Client: The target is a bacterial MoaD/ThiS family protein: MARVTLVVPLLLRELLGVPDGTAASFEAESLSEAMPALRRAFPKLAPHVWDETGALRKHVQVYVGEWNVRWSDVPDDVWHDGACVRVAMAVSGG

The starting design is a 64-residue minibinder: SFMENYSRAKLVDLKLEIQRIEDKYSPAYYVRSLYYRVIKRSIKNRDFKKAVELLEELQDVLNQ

Backbone model:
Amino acid sequence: MARVTLVVPLLLRELLGVPDGTAASFEAESLSEAMPALRRAFPKLAPHVWDETGALRKHVQVYVGEWNVRWSDVPDDVWHDGACVRVAMAVSGG
Amino acid sequence: SFMENYSRAKLVDLKLEIQRIEDKYSPAYYVRSLYYRVIKRSIKNRDFKKAVELLEELQDVLNQ
């Protein structure tokens, strides 16, 4: 079980009405459980990250530490207390 | 200051640019539409600092 920091772009914070300076975090047992846990912890965020099939939207990237989850086999040891999960908007590759 | 003048001019230009983008079909239309909606709301609420921050984030996204 690791508690991780969630970093969300300003766009999504404003769409969700999150006050400036609000810390966001969630817990998951492992990297493989991280995305389901994120979806459960932030259900209003989920439609901006995943499409109706459960795949990452083409215009969204997710990073665990330095690793982009769409393009990388993220090492399991990256998942630890204090790790960072970052959501970013992207328009390339569309 | 330069940043304050730049920010005000940029907000006007952004509104016009967003309208132009909405008139064109692009793979990134969804993302631009979300930014447009939130930037427009920020301008309506007179939160011009937030509108500039959103514009800067959008520019970073478009330049990736």

Where do they meet?

Consultant: The binder's second and third helices cover the target's helical Leu10, Leu11, Glu14 and Leu15, strand residue Met89, and loop residues including Pro9, His59 and Val91. All structures and binding changes here are computed, not measured. Each mutant builds on the best design so far, the reference, and is compared with it.

Client: Up, down or flat: how does E57F affect binding?

Consultant: Sharply down, as predicted. Binder Glu57, on the third helix, rests against target Pro9 and Leu10 and hydrogen-bonds to the backbone of Leu10 and Leu11. Phenylalanine cannot make those bonds, which may be why the mutant has no reliable placement.

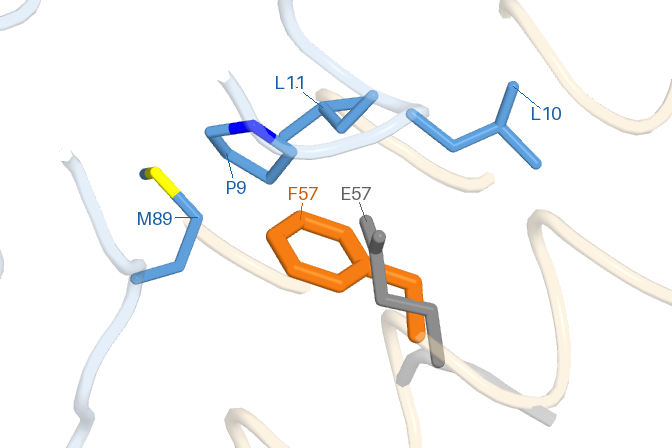
E57F is overlaid on the earlier pose, with the old side chain gray, the new one orange, and target Pro9, Leu10, Leu11 and Met89 blue. The close-ups each come from a single predicted structure, whose polar contacts are dashed; some don't hold up in repeat predictions, and the text doesn't count them.

Client: Does A28R make it bind better?

Consultant: No, predicted binding stays about the same. Alanine and arginine both touch target Val91 from the second helix, so the extra length and charge seem to add nothing.

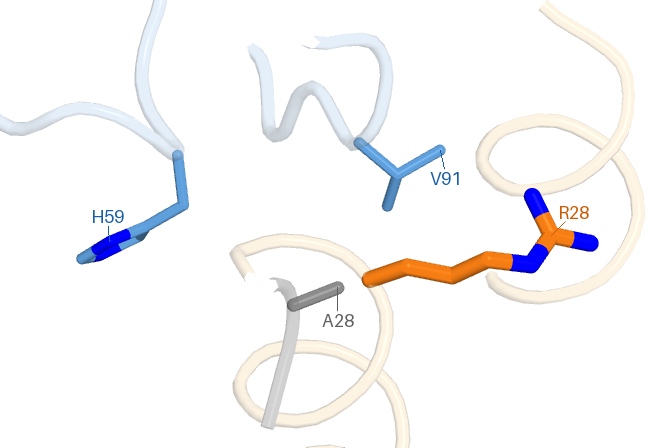
A28R is shown with target His59 and Val91.

Client: Does E57M bind more tightly than the reference?

Consultant: No, modelled binding is far weaker, with no dependable pose. Methionine is flexible and close to glutamate in size, which suggests that the missing piece is the carboxylate, an acceptor for the target's backbone NH groups.

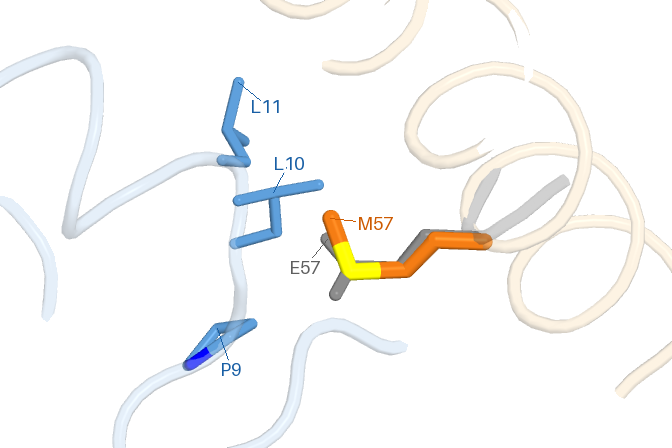
E57M is overlaid on the earlier pose beside target Pro9, Leu10 and Leu11.

Client: Is V31S up, down or flat?

Consultant: Far down, in the prediction. Binder Val31, on the second helix, nestles against target His59 and Val91. Small, polar serine probably gives up that nonpolar packing, and the binder's placement becomes uncertain.

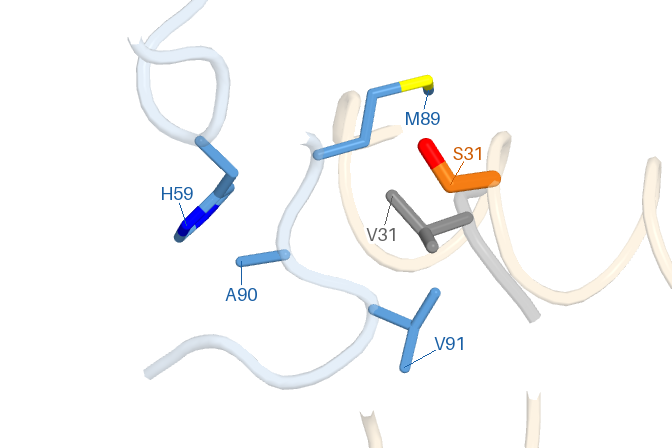
V31S is shown with target His59, Met89, Ala90 and Val91.

Client: Does V61R improve binding?

Consultant: No, it is expected to bind much worse. Binder Val61, on the third helix, lies against target Met89 and Ala90. With arginine no convincing complex forms, plausibly because a long, charged side chain suits this greasy patch poorly.

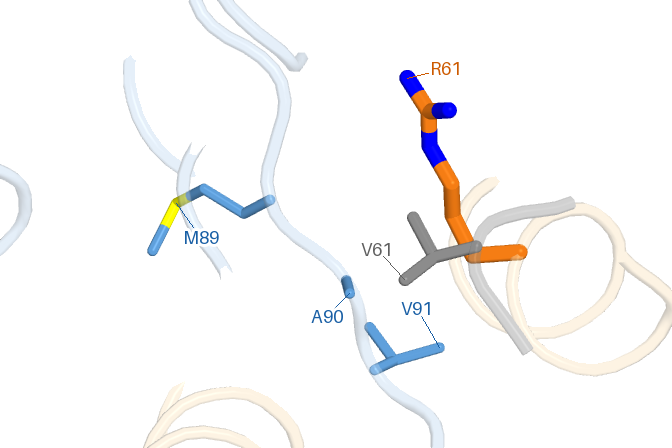
V61R is shown with target Met89, Ala90 and Val91.

Client: Is F2M tighter than the reference?

Consultant: No, computed binding is essentially unchanged. Neither side chain keeps contact with the target from this first-helix position.

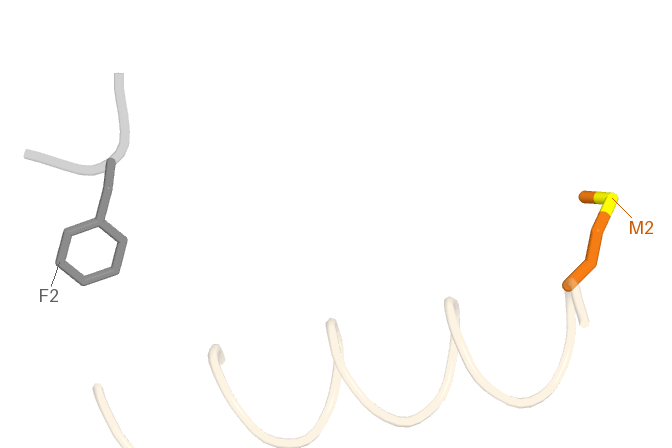
F2M is shown with the old binder overlaid on the new pose and no target residue close enough to draw.

Client: Which way does Y30I move binding?

Consultant: Up, by prediction. Binder Tyr30, on the second helix, only grazes target Arg57 and His59, whereas isoleucine settles against His59. Binder Pro27 also gains contact with target Lys58. The more compact side chain may let the helix sit closer to this loop. Y30I joins the reference.

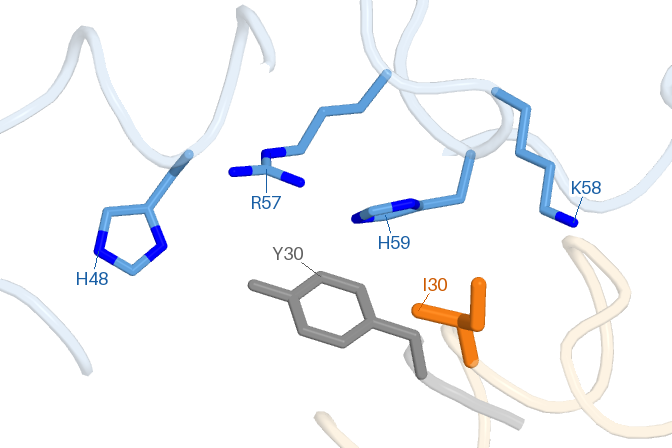
Y30I is shown with target His48, Arg57, Lys58 and His59.

Client: Does E57Y make it bind better?

Consultant: No, predicted binding is far worse, and the pose is unresolved. Tyrosine can hydrogen-bond, but its hydroxyl sits beyond a bulky ring and apparently cannot replace glutamate's hold on the backbone of target Leu10 and Leu11.

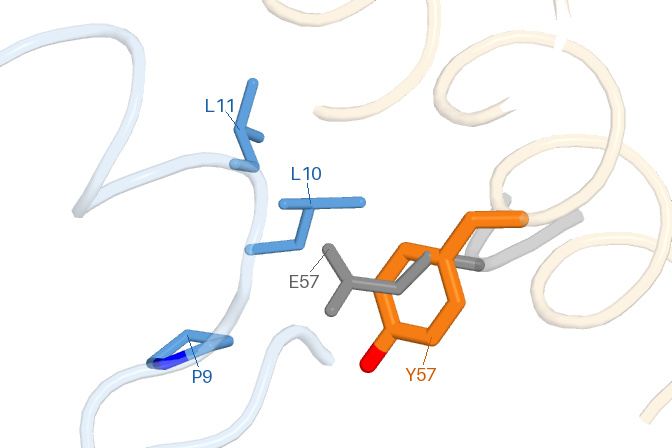
E57Y is shown with target Pro9, Leu10 and Leu11.

Client: Does L54M bind more tightly than the reference?

Consultant: No, modelled binding is weaker. Binder Leu54, on the third helix, touches target Leu10 and Glu14, and methionine adds Leu11. Binder Arg41 gains a salt bridge to Glu14, while binder Lys50 loses contact with Leu10. Leucine's branched shape may fit better, but the contacts don't clearly explain the drop.

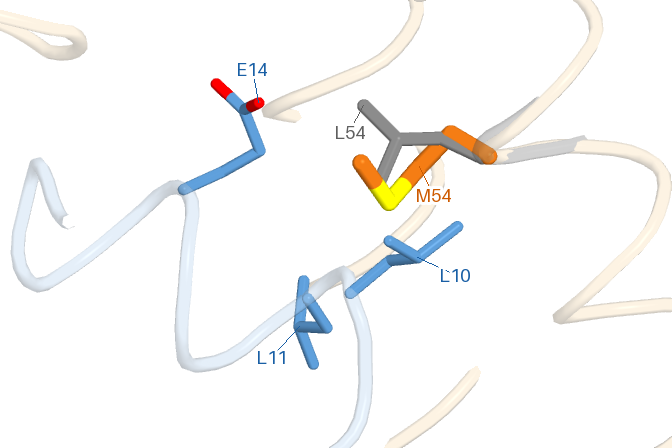
L54M is shown with target Leu10, Leu11 and Glu14.

Client: Up, down or flat for V61D?

Consultant: Down, as computed. Valine presses against target Met89, whereas aspartate only brushes Met89 and Val91. Binder Leu62 gains contact with Val91, but that seemingly cannot offset a charge beside nonpolar residues.

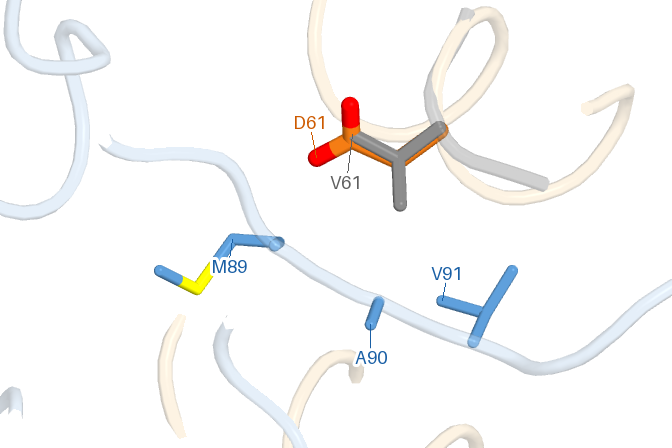
V61D is shown with target Met89, Ala90 and Val91.

Client: Does V31F improve binding?

Consultant: No, it is predicted to bind far worse. Phenylalanine keeps valine's contacts with target His59, Met89 and Val91, and binder Tyr25 now reaches Val91. However, binder Pro27 loses target Lys58, His59 and Val91, suggesting that the large ring pries the start of the helix away.

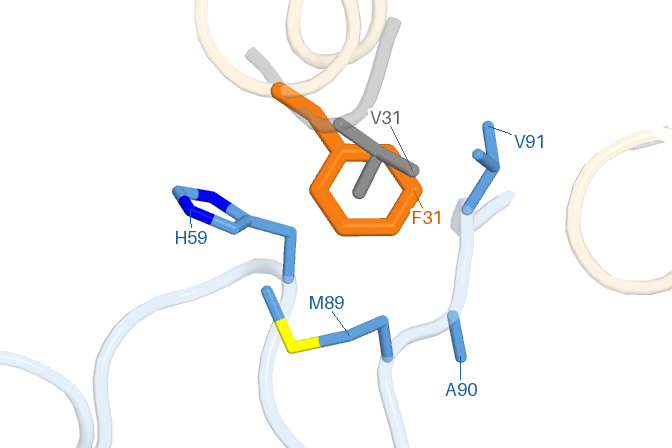
V31F is shown with target His59, Met89, Ala90 and Val91.

Client: Is R41K tighter than the reference?

Consultant: No, expected binding is essentially unchanged. Binder Arg41, on the second helix, hydrogen-bonds to the backbone of target Glu14. Lysine makes no lasting contact, and binder Leu54 also leaves Glu14, so both interactions look dispensable.

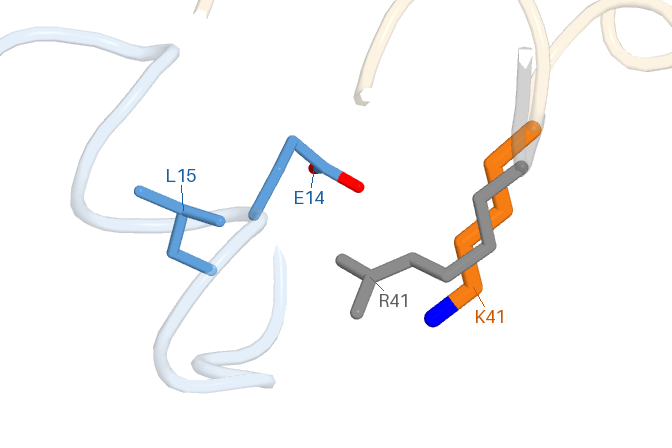
R41K is shown with target Glu14 and Leu15.

Client: With Ile30 in the binder, is E57M up, down or flat?

Consultant: Steeply down again in the prediction, with no trustworthy pose. The added packing at target His59 apparently cannot make up for glutamate's backbone hydrogen bonds.

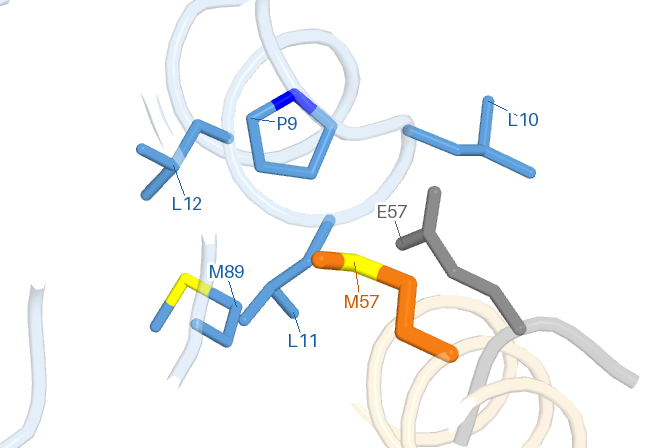
E57M is overlaid on the earlier pose beside target Pro9, Leu10, Leu11, Leu12 and Met89.

Client: Does N5T make it bind better?

Consultant: No, computed binding stays about the same. This first-helix position has no stable target contact with either polar residue.

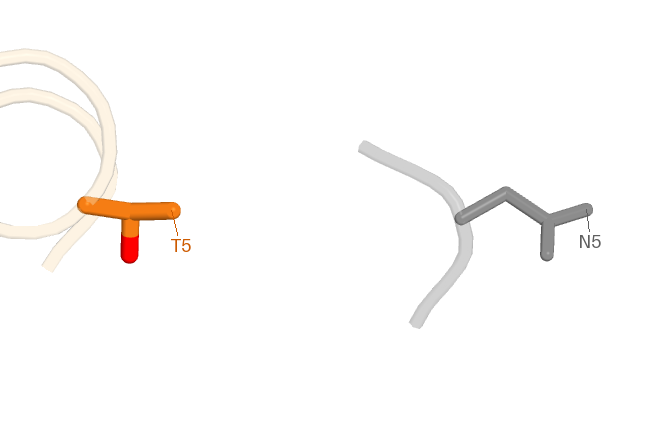
N5T is shown with the old binder overlaid on the new pose and no target residue within drawing range.

Client: Does A28L bind more tightly than the reference?

Consultant: No, modelled binding hardly moves. Leucine touches target Val91, as alanine does. Binder Glu22 also comes near the like-charged target Asp51, with no evident net cost.

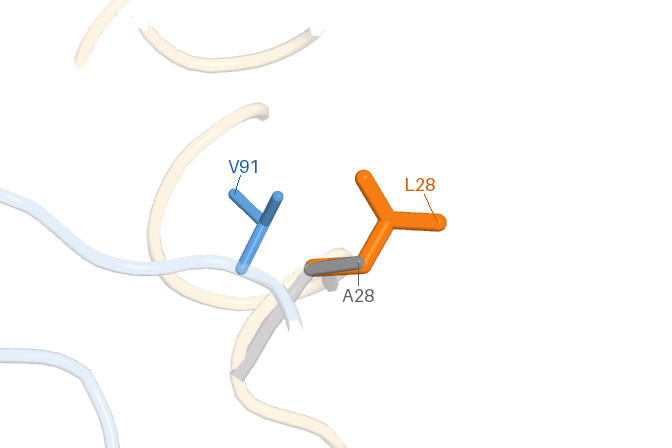
A28L is shown with target Val91.

Client: Which way does Y25D move binding?

Consultant: Up, by prediction. Neither residue at this binder loop position keeps contact with the target. Binder Leu62 gains target Val91, while binder Ala28 loses it and binder Leu54 loses target Glu14. These shifts don't explain the gain, which may be indirect. Y25D joins the reference.

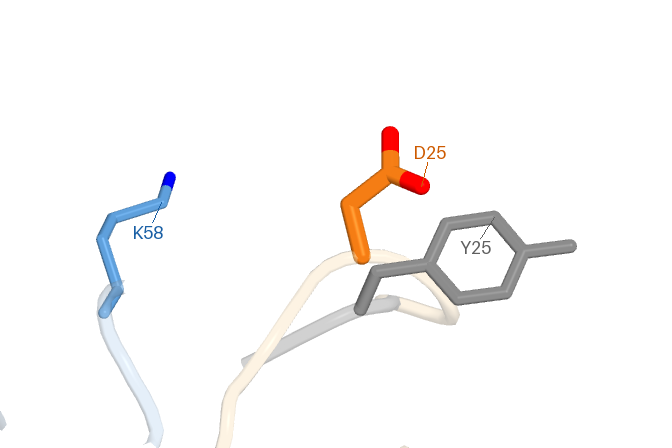
Y25D is shown with target Lys58.

Client: Does V61N improve binding?

Consultant: No, it is expected to bind worse. Asparagine merely skims target Met89 and Val91, giving up valine's packing against Met89. It is neutral, so polarity, more than charge alone, is the likely problem here.

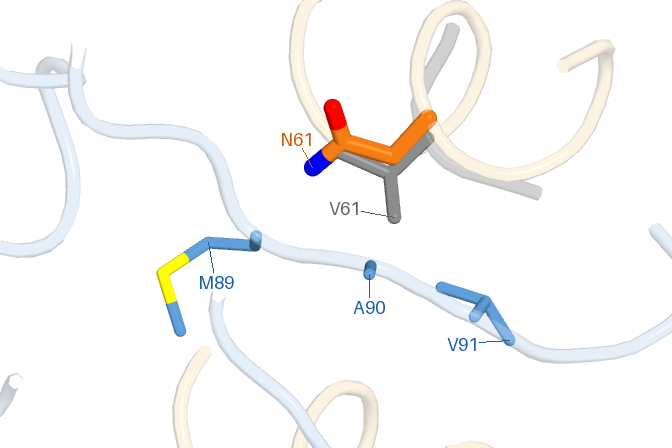
V61N is shown with target Met89, Ala90 and Val91.

Client: Which design ranks best overall?

Consultant: Y25D+Y30I, which has a confidently modelled interface and is predicted to bind far better than the start: SFMENYSRAKLVDLKLEIQRIEDKDSPAYIVRSLYYRVIKRSIKNRDFKKAVELLEELQDVLNQ

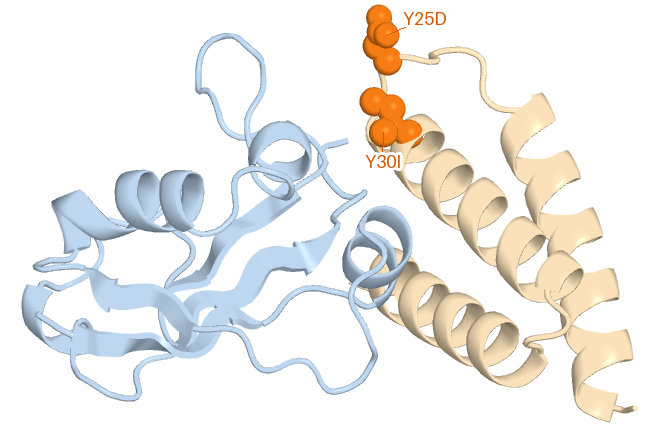
The final complex is shown with the target pale blue, the binder pale orange, and the Y25D+Y30I side chains as orange spheres.

Client: What does this target want from a binder?

Consultant: The predictions favor binder Glu57 bonding to the backbone of target Leu10 and Leu11, along with compact, branched nonpolar residues: Val31 against target His59, Met89 and Val91, Ile30 against His59, Val61 against Met89, and Leu54 against Leu10. They also prefer aspartate to tyrosine at binder position 25, for unclear reasons.

Other modelled contacts are untested by substitution. Binder Leu34, Tyr35 and Val38 cover target Leu11, binder Pro27 and Leu62 meet target Val91, and binder Lys50 forms salt bridges with target Glu14 and Asp20.

In the binder, the predictions disfavor aromatic residues or methionine at 57, polar or charged residues at 61, methionine at 54, and either a small polar residue or a bulky ring at 31. Positions 2, 5, 28 and 41 tolerate the substitutions tried but gain nothing from them.